Nanobody variants against a Streptomyces cupin

The surface covered by the binder, a 120-residue nanobody, is a patchwork of strands, loops and a short helical segment on a cupin from Streptomyces. It combines exposed backbone, several prolines and a charged loop near the C-terminus. All structures and outcomes described here are computed, and none has been tested experimentally.

Target sequence: MHVIATTADDVTTTPNATMTALATPSRGSSELSTWHVDMPAGATGPEHSVSREQVWTLTAGSLEVTCGDRTEKVTAGRTLVLPADAPRRIHAPEAFQAYVAMRADGVVTVTGEDGTRVLPWAR

Starting binder sequence: EVQLVESGGGLVQPGGSLRLSCAASGFLFVFAPMSWVRQAPGKGLEWIGRIGFSGKTDYNPSLKSLVTISRDNSKNTLYLQMNSLRAEDTATYYCATSRNASTIDDFDYWGQGTTVTVSS

Predicted complex (target, then binder):
Amino acid sequence: MHVIATTADDVTTTPNATMTALATPSRGSSELSTWHVDMPAGATGPEHSVSREQVWTLTAGSLEVTCGDRTEKVTAGRTLVLPADAPRRIHAPEAFQAYVAMRADGVVTVTGEDGTRVLPWAR
Amino acid sequence: EVQLVESGGGLVQPGGSLRLSCAASGFLFVFAPMSWVRQAPGKGLEWIGRIGFSGKTDYNPSLKSLVTISRDNSKNTLYLQMNSLRAEDTATYYCATSRNASTIDDFDYWGQGTTVTVSS
Repeated sequence: MHVIATTADDVTTTPNATMTALATPSRGSSELSTWHVDMPAGATGPEHSVSREQVWTLTAGSLEVTCGDRTEKVTAGRTLVLPADAPRRIHAPEAFQAYVAMRADGVVTVTGEDGTRVLPWAR
Repeated sequence: EVQLVESGGGLVQPGGSLRLSCAASGFLFVFAPMSWVRQAPGKGLEWIGRIGFSGKTDYNPSLKSLVTISRDNSKNTLYLQMNSLRAEDTATYYCATSRNASTIDDFDYWGQGTTVTVSS
């Protein structure tokens, strides 16, 4: 078993969110990647899909998730399941925090961009 | 913290060319769409174009033939190449990005700007 200590190298910031890697293969897991998301009020991520299922559990604030023409609101204490390969977009009407879990080999495709990419906070 | 710093502005003659640079720090540049915006003296902001992380560009149709946006993700640097410059291209040029990944007209993070003057 491994107890993982968070360091400064575990934090990644994009213009729309800050991610803190928790359990990932480079930090001692083998099958799963987990991280924490802090998304500021008004931020909106890109529309994207992920090759593996993601589970998002909110601990503060709220998010709106858009999939096709449906938008659902998720509040603190609730859990969101995002299926593999389903395009989605995350918006923060207010700042939120969540824990995310995914199989470690998940890759992202962003709408309007070529190719796939690895999430640094998942490796 | 997000930091954007433009450089490469200056005086150029009509018909000339100029390449502007934008140095980025404080965020994962390779995951960020980036935009160029300009403001002529006494005028409003005019969006020039956007480049996604894969290099795909999208331009203001009125400027499309005059500009090329590129990025070097290994240097965290965004570029704007301008050709066949005219007096009306005199402006302060800004690089910008947003907490909204799909925006073209509402940016949260701006550089200080670099001034281009097109004059004979």

Residues are numbered sequentially along each chain, without an antibody numbering scheme. In the starting design, L28 of CDR1 lies against target T12 and pairs its backbone with target T13, while binder F31 meets target R117, P120 and W121. Binder F27, A32, T97 and Y109 surround target P15. In CDR2, F53 and S54 together cover target V110, E113, D114 and R117. CDR3 residues R99 to A101 run along the target segment from P40 to P46. Each variant is made from, and compared with, the best design so far, called the reference, which is initially the starting design.

1. With R99H in CDR3, predicted binding to the target drops. In the reference, binder R99 lies against target P40 and A43, hydrogen-bonds to the backbone of target A41 and pairs its own backbone with target T44. The histidine variant cannot be placed reliably, so its contacts are unknown. A short, rigid ring probably cannot match the reach of arginine, and R99 stays.

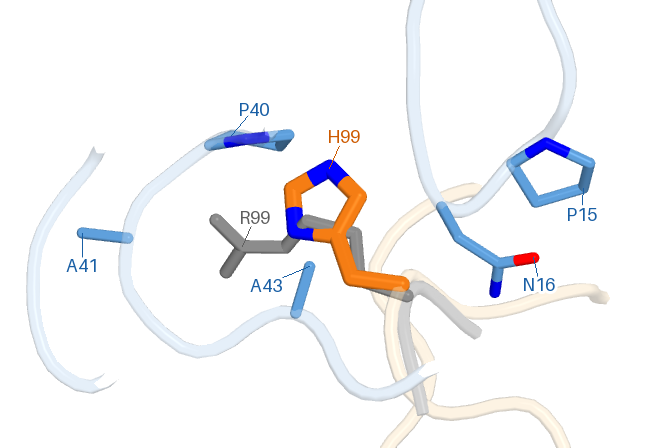
R99H is shown with the old side chain in gray, the new one in orange and target P15, N16, P40, A41 and A43 in blue. These views use one predicted model apiece and draw its polar contacts as dashes; only those that persist from model to model count as bonds in the text.

2. In the A101Y variant, the modelled association with the target is stronger than in the reference. This CDR3 alanine pairs its backbone with target T44 and rests against target G45 and P46. Tyrosine keeps all of this, reaches target V110 and hydrogen-bonds to target E113. Its ring and hydroxyl appear to suit a space where nonpolar surface adjoins an acidic group. A101Y is carried forward.

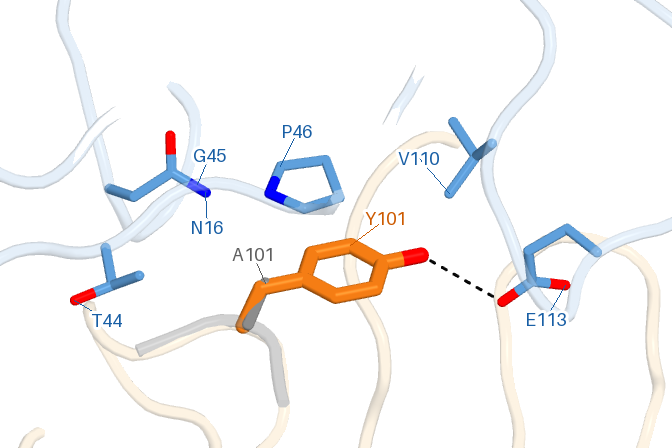
A101Y is shown with target N16, T44, G45, P46, V110 and E113.

3. The predicted consequence of G26A in CDR1 is weakened binding. Glycine and alanine both only graze target T13, and neighbouring binder F27 gains contact with that residue, so the contacts do not explain the loss. The loop may need a backbone shape that comes more easily to glycine. G26 is retained.

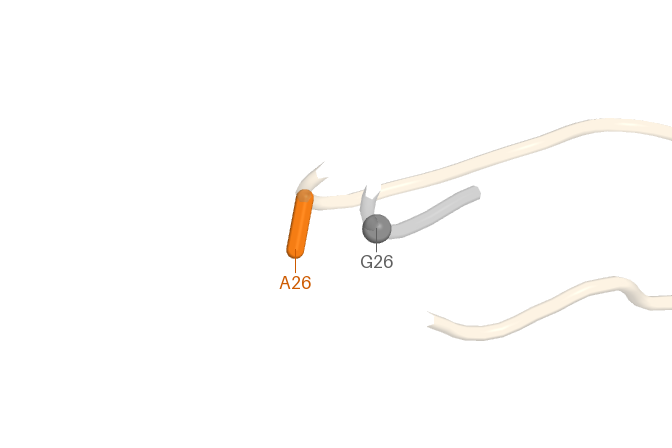
G26A is shown, with no target residue near enough to draw.

4. In the N100F variant, computed recognition of the target is far poorer than in the reference. Binder N100 only brushes target T44, but it sits between the CDR3 residues that pair with the backbone of that threonine. Phenylalanine yields no dependable arrangement of the complex. The bulky ring may disturb the shape of the loop, or the polar amide may be missed, and the edit is dropped.

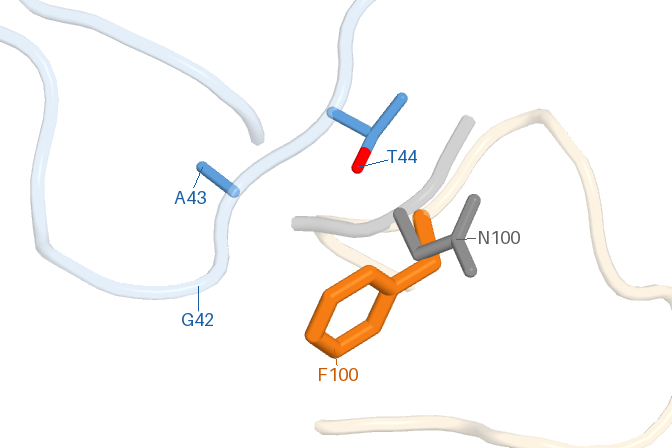
N100F is shown with target G42, A43 and T44.

5. N100G is flagged for a large predicted loss of affinity. The light touch of asparagine on target T44 again gives way to a complex that cannot be placed reliably. Since glycine has no side chain, excess bulk cannot account for both results at this position. Asparagine more likely helps to hold CDR3 in shape, and it stays.

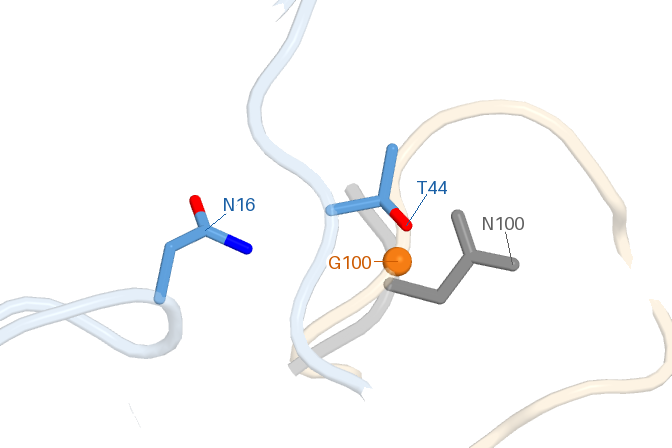
N100G is shown with target N16 and T44.

6. Carrying S98V in CDR3, the binder is expected to bind the target much less readily. The serine makes only marginal contact with target P15, and the valine variant has no trustworthy placement from which to read contacts. Losing a hydroxyl or adding a branched side chain near the base of the loop may upset its conformation. The reference is unchanged.

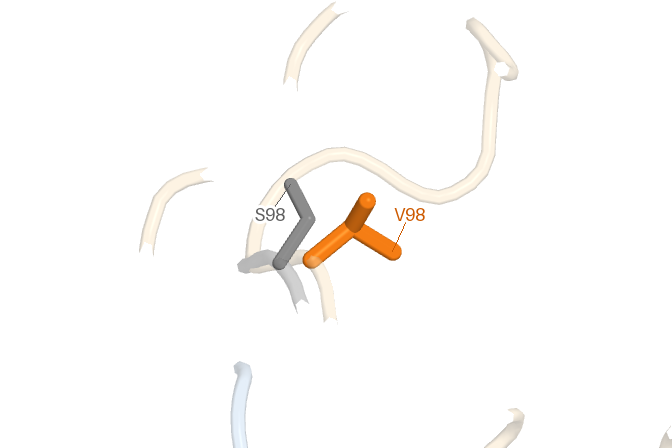
S98V is shown, with no target residue within drawing range.

7. With G52Q in CDR2, predicted binding drops sharply. Glutamine presses against target E113, which glycine scarcely reaches, and binder F31 gains contact with target T14. However, binder F53 loses its backbone hydrogen bond to target E113, and binder S54 loses both its packing and its hydrogen bond with target D114. A side chain here seems to displace the neighbours that grip the acidic loop, so G52 remains.

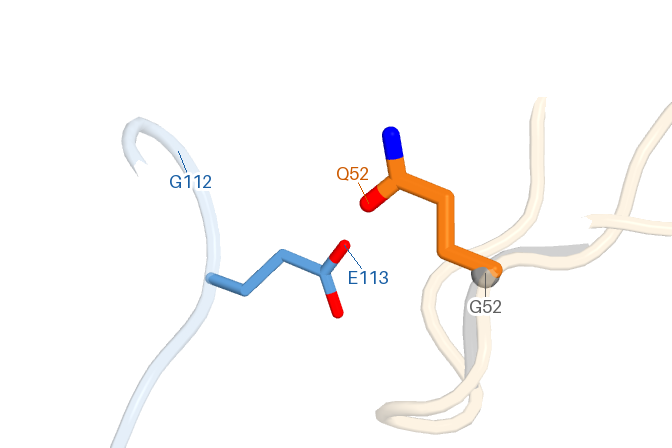
G52Q is shown with target G112 and E113.

8. In the S102D variant, the computed hold on the target is stronger than in the reference. Neither serine nor aspartate at this CDR3 position makes a persistent target contact in this comparison, so direct contacts leave the gain unexplained. Longer-range attraction or a change in loop shape could contribute. S102D joins A101Y in the reference.

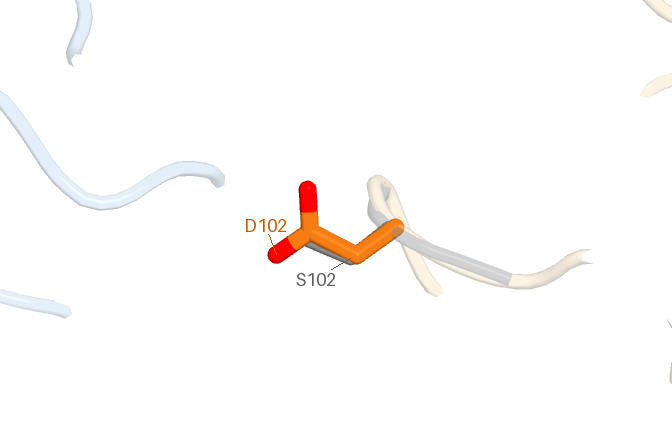
S102D is shown, with no target residue close enough to appear.

9. The expected result of S54Y in CDR2 is weakened binding. The serine fits against target E113 and D114, hydrogen-bonding to the former and to the backbone of the latter. Tyrosine keeps the packing and backbone hydrogen bond with target E113, but gives up the side-chain bond to it and the contacts with D114, instead touching and hydrogen-bonding to target R117. Binder V30 and F31 gain contact with target R117 and L119, respectively, while binder F53 leaves R117 and binder K56 loses a salt bridge with target D114. The new contacts apparently do not repay the loosened fit to the acidic loop, and S54 stays.

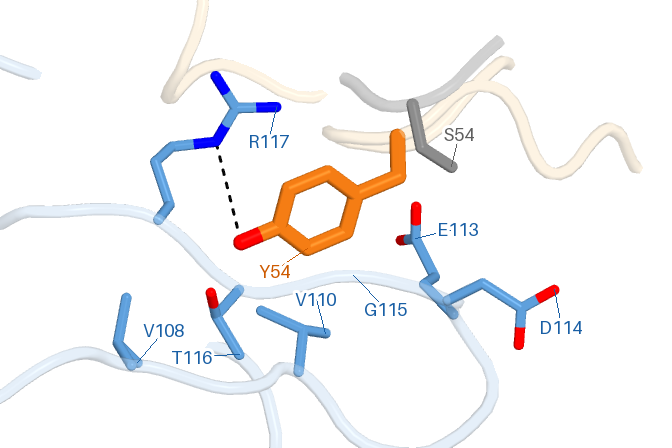
S54Y is shown with target V108, V110 and E113 through R117.

10. In the V30D variant, predicted recognition of the target improves over the reference. This CDR1 valine has no lasting target contact, whereas aspartate just reaches target R117. Elsewhere, binder R99 loses a contact with target N16. A negative charge near the arginine is a plausible source of the gain, although no salt bridge is seen. V30D is carried forward with A101Y and S102D.

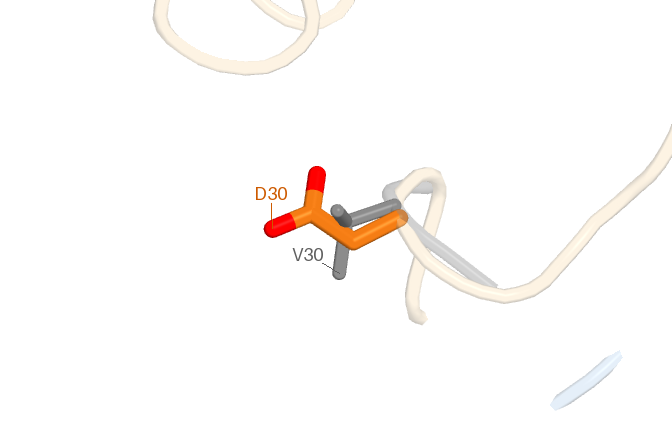
V30D is shown, with no target residue near enough to draw.

11. R99I is flagged for a large loss of computed affinity. In the current reference, binder R99 lies along target G42 and A43 and retains its hydrogen bonds with the backbone of target A41 and T44. With isoleucine, the position of the binder is uncertain. A branched, nonpolar side chain offers neither the length nor the hydrogen-bond donors that this exposed backbone seems to favor. The edit is not kept.

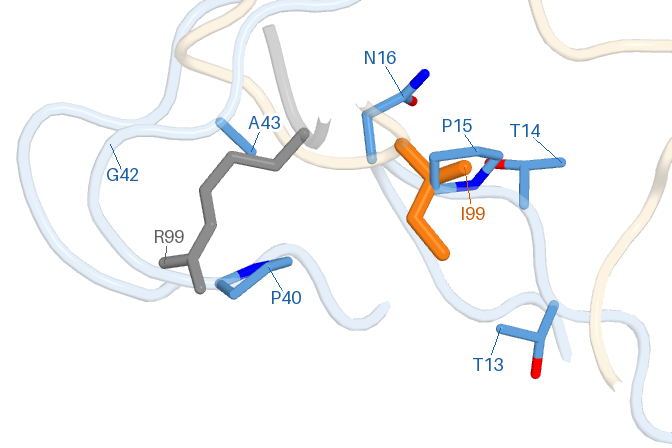
R99I is shown laid onto the earlier design's pose, with target T13 through N16, P40, G42 and A43.

12. Carrying D58T in CDR2, the binder is predicted to bind about as before. Neither residue engages the target consistently, which may be why removing the charge matters little. Binder L28 loses its contact with target P120 at no evident cost. The reference keeps D58.

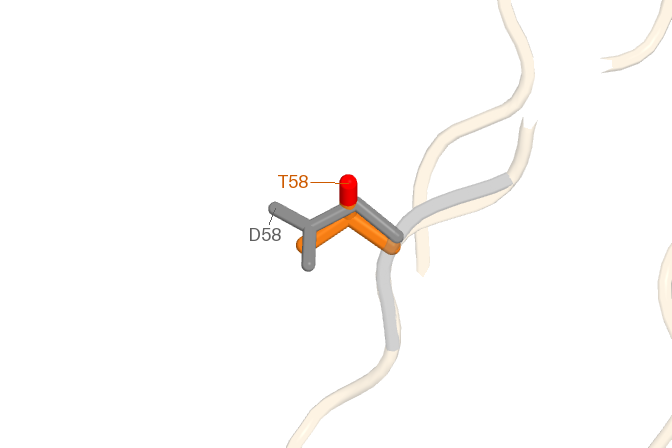
D58T is shown, with no target residue within drawing range.

13. With R99N, modelled binding drops. Asparagine preserves the backbone pairing with target T44 and the contact with target A43, but lacks the hydrogen bond to target A41 and the contact with target G42. Binder L28 also parts from target P120. Taken with the histidine and isoleucine variants, this suggests that the position needs length as well as polarity. R99 is retained.

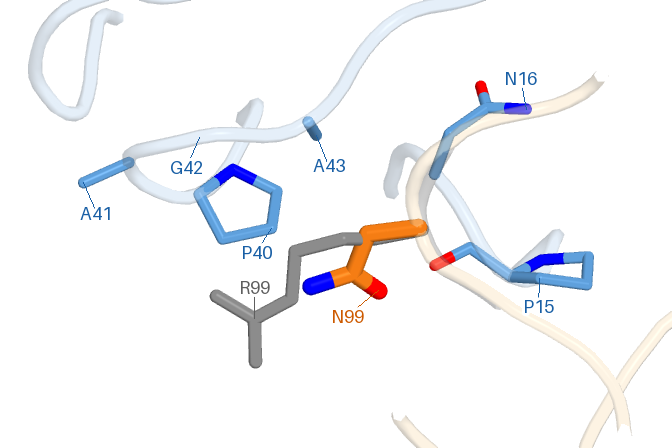
R99N is shown with target P15, N16 and P40 through A43.

14. In the S54R variant, the predicted association is far weaker than in the reference. Arginine keeps the packing and backbone hydrogen bond with target E113 and bonds to the backbone of target D114 and T116. It loses the serine's side-chain bond to E113 and close fit against D114, and it brings a positive charge near target R117. Binder Y101 also loses its contacts with target V110 and E113, although binder F31 gains target T14. As with tyrosine, size is a likely problem, here perhaps compounded by charge repulsion. S54 stays.

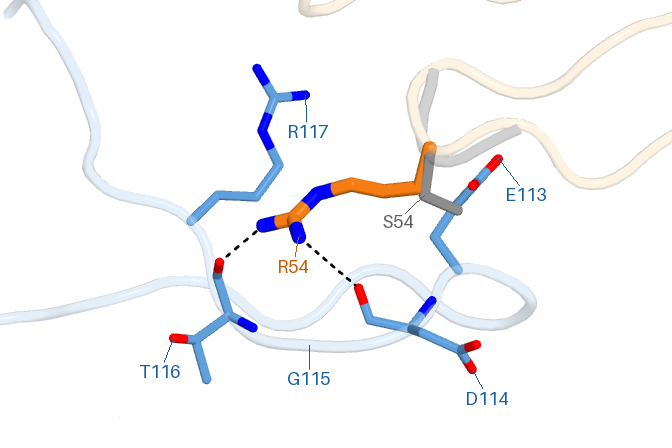
S54R is shown with target E113, D114, G115, T116 and R117.

15. The computed consequence of F31W in CDR1 is essentially preserved binding. Tryptophan covers target R117, P120 and W121 as phenylalanine does and extends to target V108 and L119, while binder L28 loses touch with target P120. The patch appears to accept either aromatic ring, with no clear benefit from the wider coverage. The reference keeps F31.

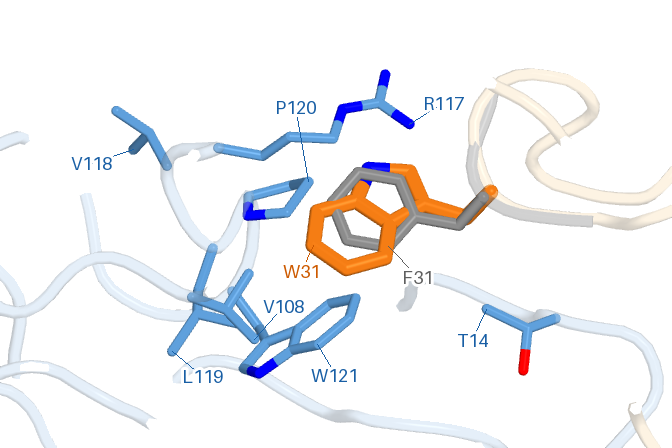
F31W is shown with target T14, V108 and R117 through W121.

16. In the D102Y variant, predicted recognition is about equal to that of the reference. In the current reference, binder D102 forms a salt bridge with target R89. Tyrosine exchanges this for packing against target T44, P46 and R89 and a hydrogen bond to the backbone of target E47, while binder Y101 loses contact with target V110. The gains and losses seem to balance, and D102 remains.

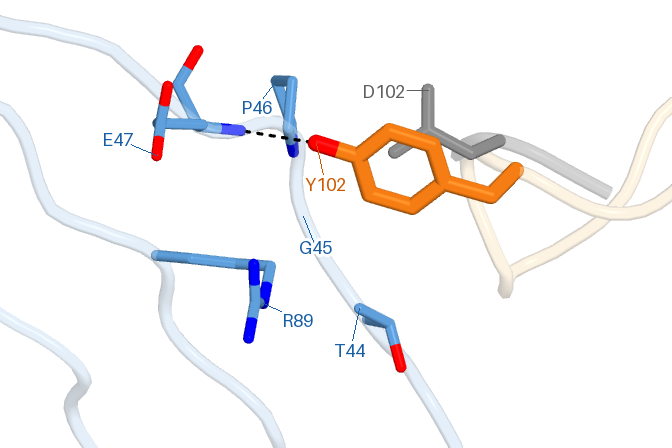
D102Y is shown with target T44, G45, P46, E47 and R89.

The best design of the series is V30D+A101Y+S102D. It is predicted to bind far better than the starting design, and its interface is modelled with confidence.

Final binder sequence: EVQLVESGGGLVQPGGSLRLSCAASGFLFDFAPMSWVRQAPGKGLEWIGRIGFSGKTDYNPSLKSLVTISRDNSKNTLYLQMNSLRAEDTATYYCATSRNYDTIDDFDYWGQGTTVTVSS

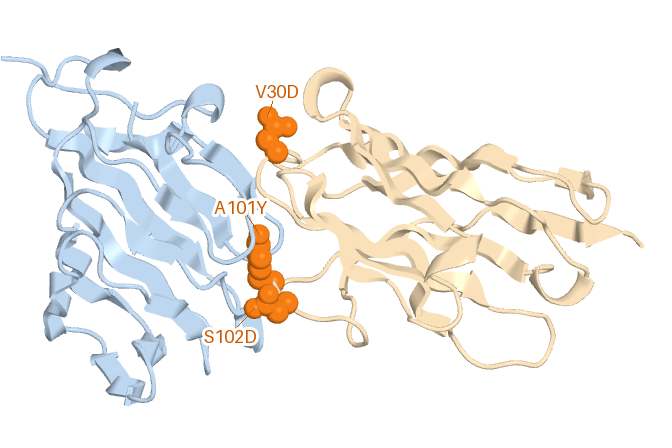
The final complex is shown with the target in pale blue, the binder in pale orange and the side chains that differ from the start as orange spheres.

The predictions favor a binder that pairs with the backbone of target T44 while fitting closely to the acidic loop at target E113 and D114. In CDR3, they call for a long hydrogen-bond donor, arginine, at position 99 and a tyrosine at 101 that reaches target V110 and E113. Position 102 does about equally well with aspartate or tyrosine facing target R89. In CDR2, they favor glycine at 52 and a small hydroxyl side chain at 54 on either side of F53, with binder K56 paired to target D114. In CDR1, they favor an acidic residue at 30 near target R117 and either phenylalanine or tryptophan at 31. Binder L28 and the residues around target P15 complete the interface, although their preferences are untested.

The predictions disfavor bulk at binder positions 52 and 54, especially a positive charge at 54 beside target R117, and shorter side chains at 99. They also argue against replacing binder G26, S98 or N100, which make little contact with the target but may hold the binding loops in shape.